# A nanobody at the surface of a copper-binding protein

The starting design is a 125-residue nanobody (VHH) modelled against a copper-binding protein from Alphaproteobacteria, possibly a single domain of it. All structures and binding effects here are computed, and none has been measured.

Target sequence: MKFAFALVASLAIVGAAQAQDHGGHGGHAGHEASAAAVEGIGVVRAIDAKKASITINHEPIKALNWPQMTMPFKVSDPAVLANVKVGAKVRFTLKDKKITAIRPF

Starting nanobody: QVQLVESGGGSVQAGGSLRLSCAASGRTSSILSVAWFRQAPGKERENVAVIAWSSGSTYYAESVKGRFTISRDNAKNTVYLQMNSLKPEDTAVYYCAALNFDPDSDDDDDWNEYWGQGTQVTVSS

Predicted complex (target, then binder):
């Protein structure tokens, strides 16, 4: 059982194939239906370019049932960090525990 | 590593109350959030409530809003789920889970999930 991402993954990918639907239900989908993308908004608190990691104090993320909290994330491509600064308000895309896109708000 | 132990489950009549406890030990200073999940027989696991460790911000599932309260005792590293106005539909195994900051975890993740063993709640009509 996965705490955060298994619920998201079961919804978006299987809009047709399985009984899962939106990223809020969870399921047996960690192997194939785990690809749902989730949007977030927050303020950058730290960047660790060597670890390809960014820490964000994010607003609630409804698709994940997450309240506001400060979370470290890995990025899928270190290049997404090139135009991001500590203190910036950003919009980001989260997929499979990694940020795949990030831009200033 | 974080270890989680649930307690406080049991049987109660509809309309009654129970309080579940989730005692955390180990690397508790690295906890980011704690959640309660539940799973009834033949149903998918569902998130019931979440509390962010540093901010105290909370989330509740619509099915429990106004009846359940998640809270935290920082001195004891314990999270509670107060369950009031219980219904037969609340019958399930309740799990606590922690999302922890672990910069040395495998697969490039900075965080990991830890789960308790679960505690049974049975609400009879």
């Amino acid at each position: 059982m996965k705490f955060a991402f298994a619920l998201v993954a079961s919804l978006a990918i299987v809009g047709a194939a399985q009984a899962q639907d939106h990223g809020g239900h969870g399921g047996h989908a960690g192997h194939e239906a785990s690809a749902a993308a989730v949007e977030g908004i927050g303020v950058v608190r730290a960047i660790d370019a060597k670890k390809a990691s960014i820490t964000i104090n994010h607003e609630p993320i409804k698709a994940l049932n997450w309240p506001q909290m400060t979370m470290p994330f890995k990025v899928s491509d270190p290049a997404v960090l090139a135009n991001v600064k500590v203190g910036a308000k950003v919009r980001f895309t989260l997929k499979d525990k990694k940020i795949t896109a990030i831009r200033p708000f | 590593q974080v270890q989680l132990v649930e307690s406080g489950g049991g049987s109660v009549q509809a309309g009654g109350s129970l309080r579940l406890s989730c005692a955390a030990s180990g690397r508790t200073s690295s906890i980011l959030s704690v959640a309660w999940f539940r799973q009834a027989p033949g149903k998918e696991r569902e998130n019931v409530a979440v509390i962010a460790w540093s901010s105290g911000s909370t989330y509740y599932a619509e099915s429990v809003k106004g009846r359940f309260t998640i809270s935290r005792d920082n001195a004891k590293n314990t999270v509670y789920l107060q369950m009031n106005s219980l219904k037969p539909e609340d019958t399930a195994v309740y799990y606590c889970a922690a999302l922890n900051f672990d910069p040395d975890s495998d697969d490039d993740d900075d965080w990991n999930e830890y789960w308790g063993q679960g505690t049974q709640v049975t609400v009879s009509s």

Numbering runs sequentially along each chain, without an antibody scheme. The nanobody's CDR2 lies along the target's N65–M69 stretch, while L32 in CDR1 rests on the target's M71 and P72. In CDR3, W111 lies against the target's F5, M71, P72 and K97, and D109 and D110 form salt bridges with the target's K97 and K74, respectively.

Every change is in the nanobody, and each mutant is compared with the parent sequence, meaning the best design so far.

## CDR3 and CDR1

What does L99I/E113L, in CDR3, do? Computed binding goes down, so the parent sequence stays. I99 sits closer to the target's W66, M69 and M71 than leucine did. L113 trades a hydrogen bond to the backbone of target A4 for contact with target W66 and P67. The pose is different, so these nonpolar contacts are not simple additions to the old interface.

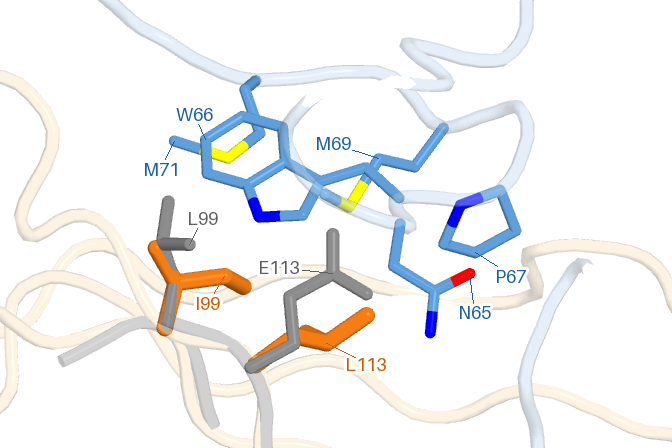
E113L and L99I near target W66, P67, M69 and M71, with the old binder laid onto the new pose, old side chains in gray, new ones in orange and target residues in blue. Throughout, dashed lines are the polar contacts of just the one model drawn; a bond that most other predictions lack is treated as absent in the text.

How does S33A/P103E/D108S fare? It outperforms in silico and becomes the parent sequence. In CDR1, S33 only grazed the target's M69, whereas A33 nestles against both M69 and F5. Removing a hydroxyl plausibly suits those nonpolar neighbours. In CDR3, position 103 remains marginal, and position 108 loses a backbone hydrogen bond to target K74. Framework residues F37 and W115 gain contact with target A4. No single change can be given the credit.

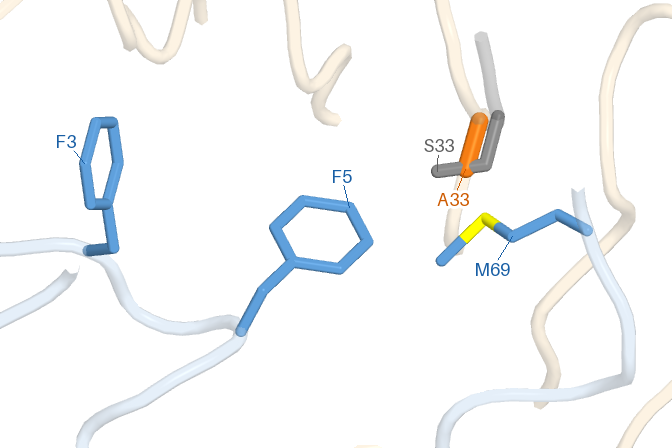
S33A beside target F3, F5 and M69.

What follows from D109Y/D110E in CDR3? The prediction is about level, and the parent sequence is kept. Both salt bridges disappear: Y109 leans on the target's K51 and K74, and E110 only brushes its K97. These exposed charge pairs seem dispensable, or the tyrosine compensates for them.

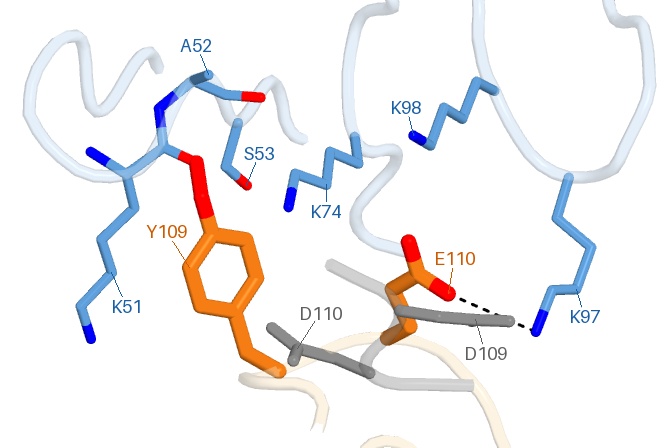
D109Y and D110E near target K51, K74, K97 and K98, with the old binder laid onto the new pose.

## The loops facing the target's N65–P72 stretch

How does A35M/A52Y/T58F compare? The modelled interface deteriorates sharply. In CDR1, M35 loses alanine's contact with target F5. In CDR2, Y52 keeps target M69 and hydrogen-bonds to the Q68 backbone, while F58 finds no steady partner. The pose shifts, and the nanobody's A33 leaves target M69. Extra bulk at the former alanines may push the surfaces out of register.

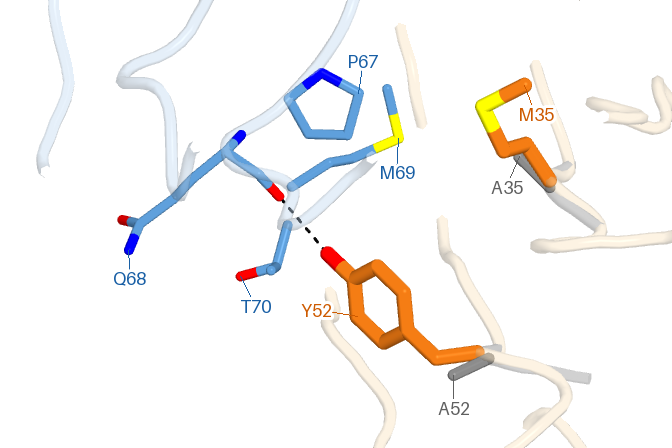
A52Y and A35M by target P67, Q68, M69 and T70, with the old binder laid onto the new pose.

What about S57T/L99I/E103W? This mutant comes out far behind in the prediction. In CDR2, T57 gives up serine's hydrogen bond to target Q68 and touches P67 instead. I99 loses leucine's hold on target F3 and F5, while W103 reaches target P72. The losses may outweigh that gain, but their separate effects are unknown.

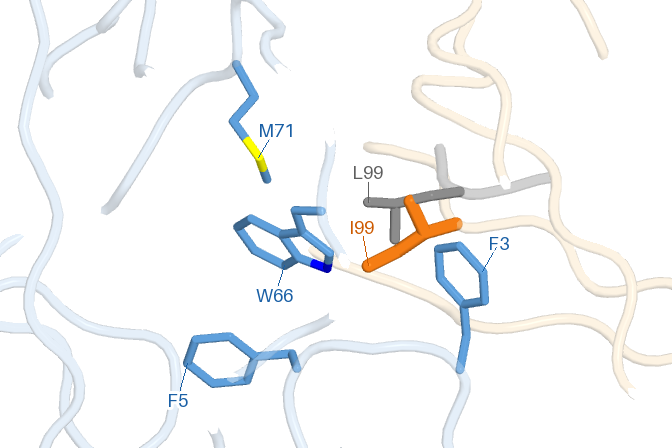
L99I with target F3, F5, W66 and M71.

Where does F101H/N112Y, in CDR3, land? Computed binding goes up, and both changes are carried forward. H101 rests on target P72, as phenylalanine did. N112 hardly met the target, but the longer Y112 hydrogen-bonds to its W66. The pose shifts too, bringing the nanobody's L99 onto target W66 and M69 while A35 leaves target F5. The gain may come from this resettling as much as from either side chain.

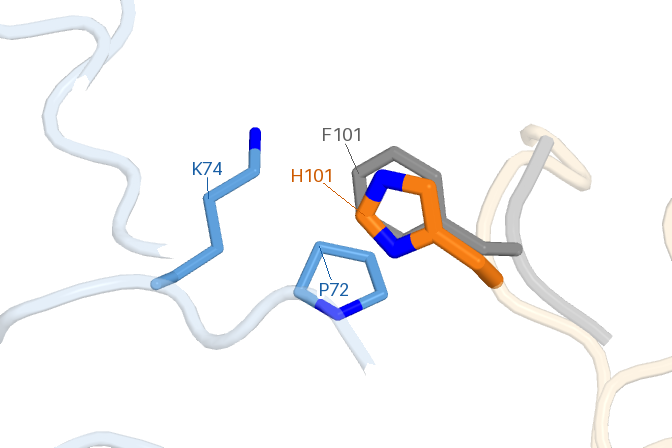
F101H near target P72 and K74, with the old binder laid onto the new pose.

What happens with S55D/Y59F/Y112P? By the model, it is much less likely to bind, and no reliable pose emerges. In the parent sequence, CDR2's S55 skims target Q68 and Y59 lies on target N65 and P67. Proline cannot reproduce Y112's bond to target W66 and also constrains the backbone, which could distort CDR3. The other changes may contribute as well.

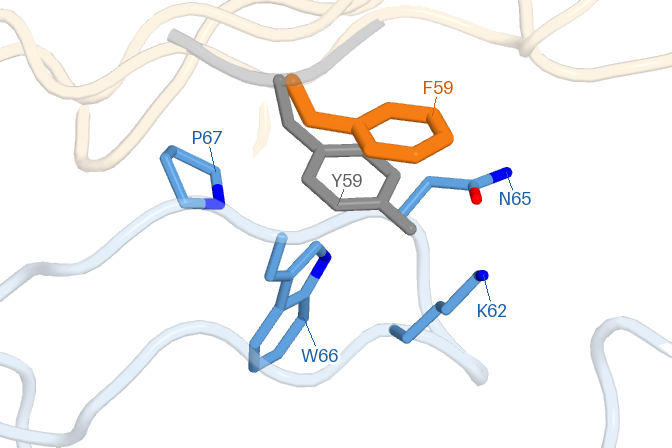
Y59F beside target K62, N65, W66 and P67, with the mutant laid onto the earlier design's pose.

What does L32M do in CDR1? Computed binding hardly moves, so leucine stays. Methionine, also nonpolar, covers the same target residues, M71 and P72. The pose shifts and Y112 loses its bond to target W66, which suggests that this bond is not essential.

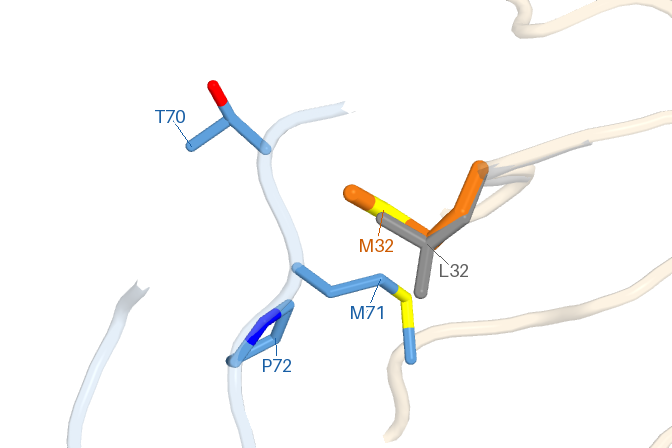
L32M next to target T70, M71 and P72, with the old binder laid onto the new pose.

And L32F/L99I? It performs about as well as the parent sequence in silico and is not adopted. F32 still covers target M71 and P72. I99 keeps target W66 but loses both methionines, and Y112's bond goes again. Isoleucine at 99 is thus tolerated in this setting, although it appeared in two earlier mutants that fell behind.

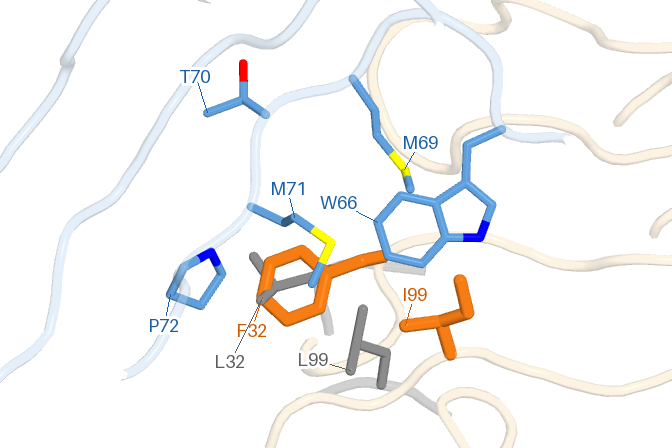
L32F and L99I with target W66, M69, M71 and P72.

How does S57K, in CDR2, fare? The modelled interface rates much the same, and serine remains. S57 touches target P67 and hydrogen-bonds to Q68, whereas lysine scarcely reaches either. These contacts appear to contribute little.

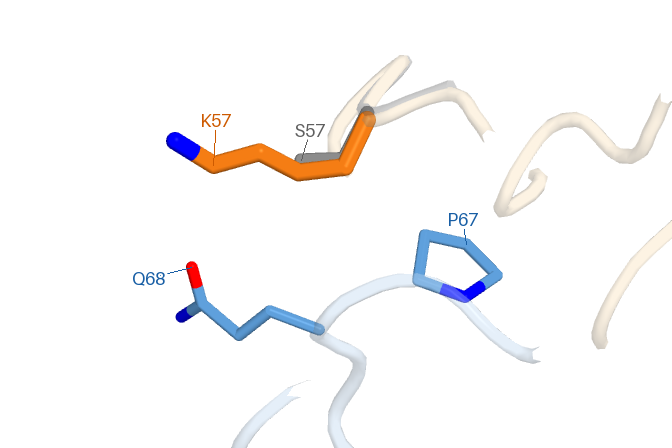
S57K near target P67 and Q68, with the old binder laid onto the new pose.

What is the effect of L99K/S108N in CDR3? Computed binding drops steeply, and the model cannot place the nanobody with confidence. L99 had been lying against target W66, M69 and M71, and S108 had a backbone hydrogen bond to target K97. Asparagine retains those backbone groups, so the likelier problem is lysine's charge against a greasy patch.

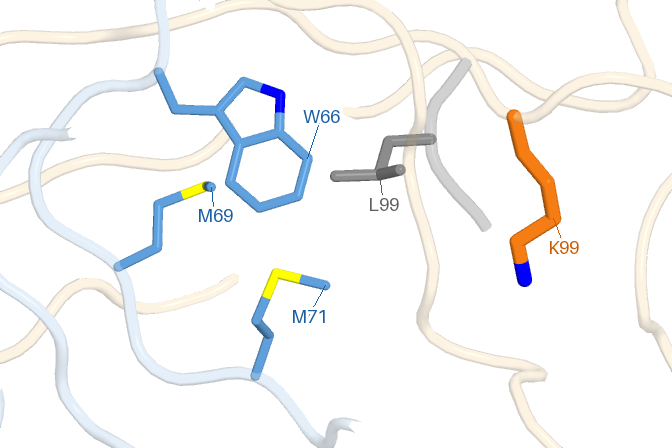
L99K with target W66, M69 and M71.

## The patches around the target's W66 and M71

How does S57N/W111N/Y112W compare? It underperforms by a wide margin in silico. In the parent sequence, W111 nestles among the target's L64, W66, M71, F73, L94 and K97. The small, polar N111 hydrogen-bonds to W66 and the L64 backbone but abandons the rest. As the pose shifts, N57 bonds to the target's Q68 backbone and W112 moves onto its N65. New hydrogen bonds apparently cannot replace the large ring's nonpolar contact.

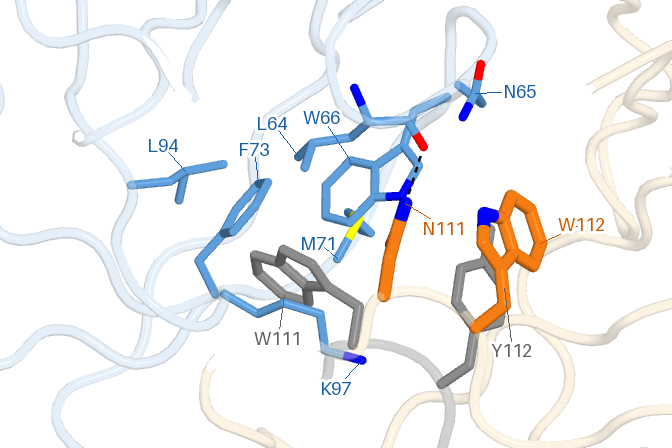
W111N and Y112W among target L64, N65, W66, M71, F73, L94 and K97.

What comes of Y59W/L99F/W111Y? The modelled interface deteriorates greatly. W59 and F99 keep their predecessors' partners, but Y111 holds only target W66 and K97. The pose shifts, framework N47 leaves target N65, and Y112's bond is lost. The smaller ring at 111 is a plausible cause, though crowding from the other two changes is also possible.

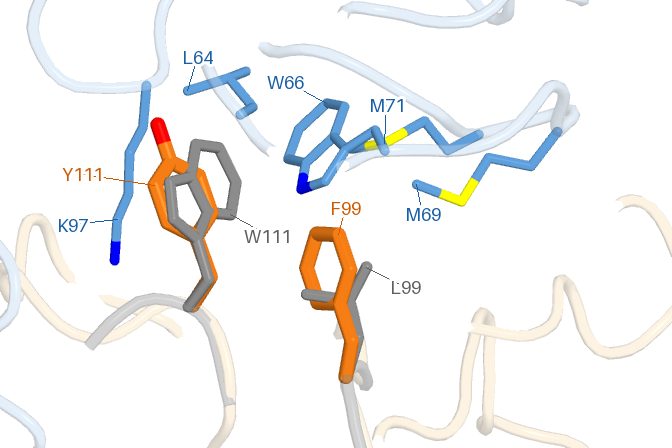
W111Y and L99F near target L64, W66, M69, M71 and K97, with the old binder laid onto the new pose.

What does L32I bring in CDR1? It comes out about even in the prediction, so leucine stays. Isoleucine keeps target P72 but loses M71, and in the shifted pose L99 slips off target M69. Position 32 seems to accept varied nonpolar shapes.

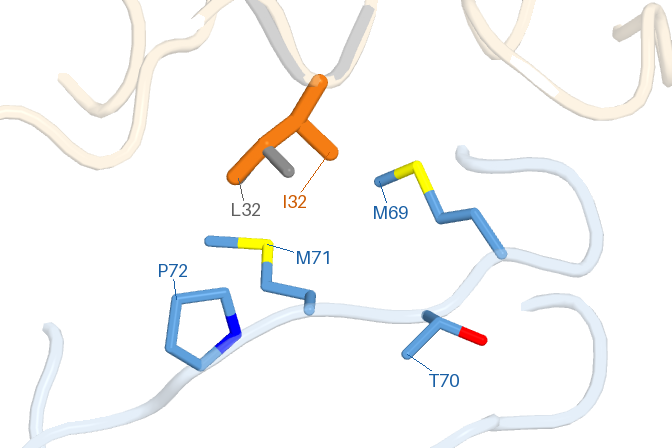
L32I by target M69, T70, M71 and P72, with the old binder laid onto the new pose.

What happens with W111M alone? Computed binding falls a long way. Methionine retains target W66 and K97 but loses L64, M71, F73 and L94. This change isolates the importance of W111. Being nonpolar is not enough, and since asparagine and tyrosine also lost much of this contact, the site probably needs tryptophan's broad, flat ring.

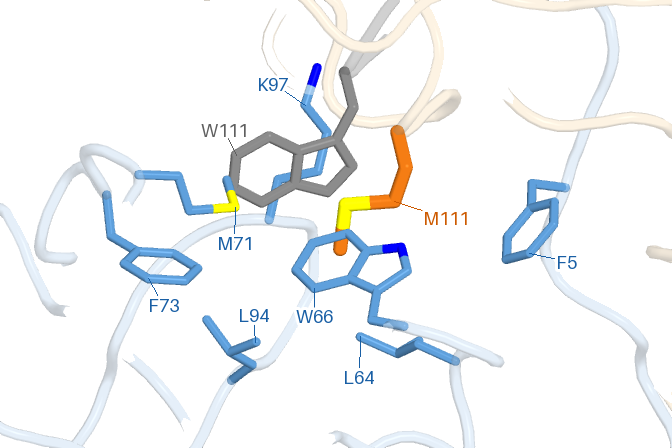
W111M with target L64, W66, M71, F73, L94 and K97.

How does S55F/L99S fare? The model finds it far less likely to bind and yields no dependable pose. F55 adds bulk in CDR2, where serine only skimmed target Q68. S99 puts a small, polar group where leucine covered target W66, M69 and M71. Lost nonpolar contact is a reasonable explanation, but F55 cannot be ruled out.

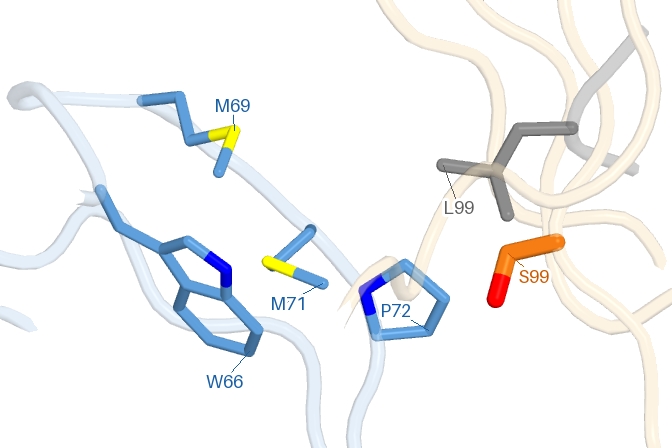
L99S with target W66, M69, M71 and P72.

## CDR2 and the base of CDR3

What does T58F do by itself in CDR2? Computed binding is essentially unchanged, and threonine is kept. The pose shifts, but either residue merely grazes target P67. This points to A35M or A52Y in the earlier triple mutant's decline, although the parent sequence was different then.

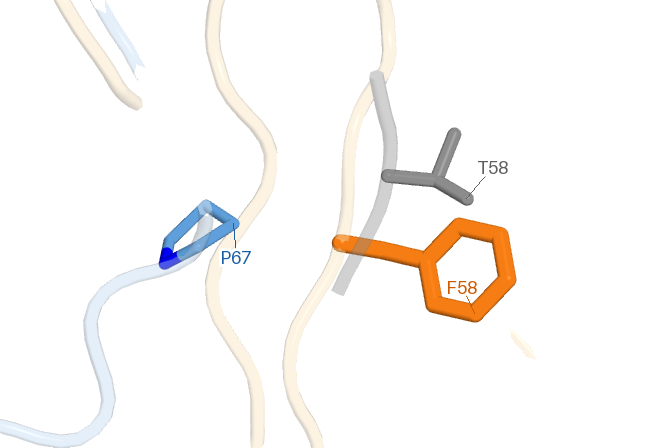
T58F beside target P67.

And L99R by itself in CDR3? It lands far behind in the prediction, with no trustworthy pose. Arginine brings a charge to the place where leucine met target W66, M69 and M71. Together with the lysine and serine mutants, this suggests that the patch needs a nonpolar partner.

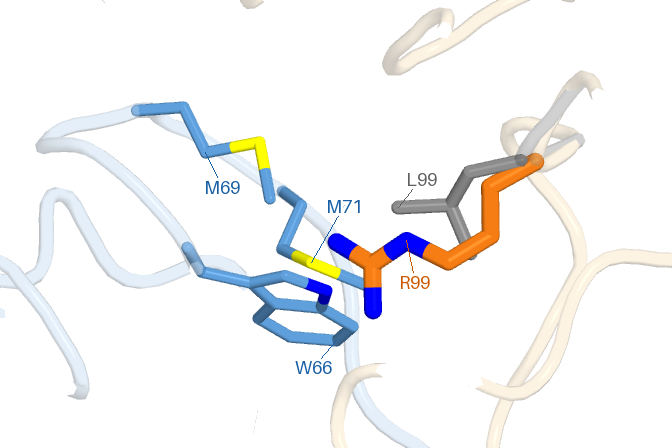
L99R by target W66, M69 and M71, with the mutant laid onto the earlier design's pose.

What is the result of Y59S in CDR2? The modelled interface improves, and this mutant becomes the parent sequence. Serine keeps tyrosine's contact with target N65 and P67 and adds a hydrogen bond to N65 as the pose shifts. A short side chain may let the loop settle with its hydroxyl better placed.

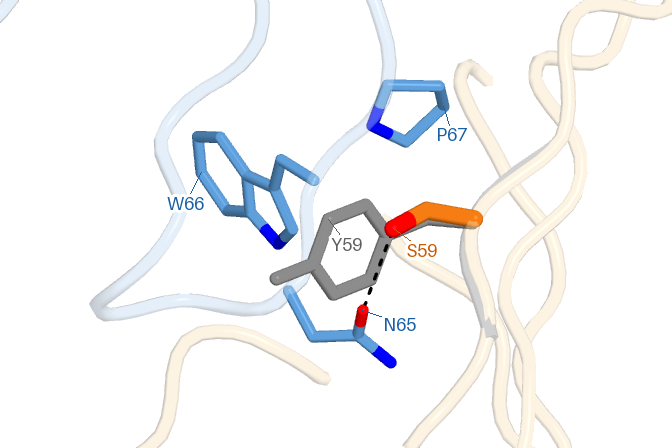
Y59S next to target N65, W66 and P67, with the old binder laid onto the new pose.

## What the target wants

The best design overall carries S33A/Y59S/F101H/P103E/D108S/N112Y. It comes out far ahead of the start in the prediction, with a confidently modelled interface.

Final nanobody: QVQLVESGGGSVQAGGSLRLSCAASGRTSSILAVAWFRQAPGKERENVAVIAWSSGSTSYAESVKGRFTISRDNAKNTVYLQMNSLKPEDTAVYYCAALNHDEDSDDSDDWYEYWGQGTQVTVSS

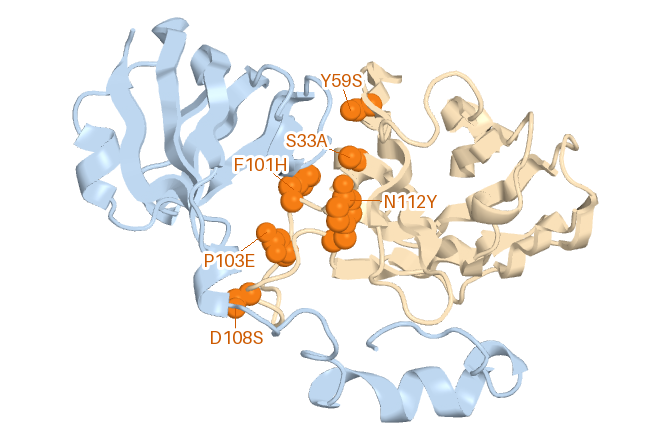
The whole final complex, with the target in pale blue, the nanobody in pale orange and side chains that differ from the start as orange spheres.

The predictions favor two nonpolar anchors in CDR3: tryptophan at 111, against the target's L64, W66, F73, L94 and K97, and leucine at 99, against its W66 and M71. Single changes support both.

Around them, the predictions favor a small hydrogen-bonding serine at 59, which joins the nanobody's N47 at target N65, and accept several nonpolar residues at 32, over target P72. A33 on target M69, H101 on target P72 and Y112 at target W66 belong to improved mutants, but none was introduced alone. Positions 57 and 58 tolerate larger residues, and the starting salt bridges appear optional.

By the model, a binder should avoid smaller side chains at 111 and charged or small polar ones at 99. Bulk at 35 and 52 and proline at 112 are also suspect, though they were only tried alongside other changes.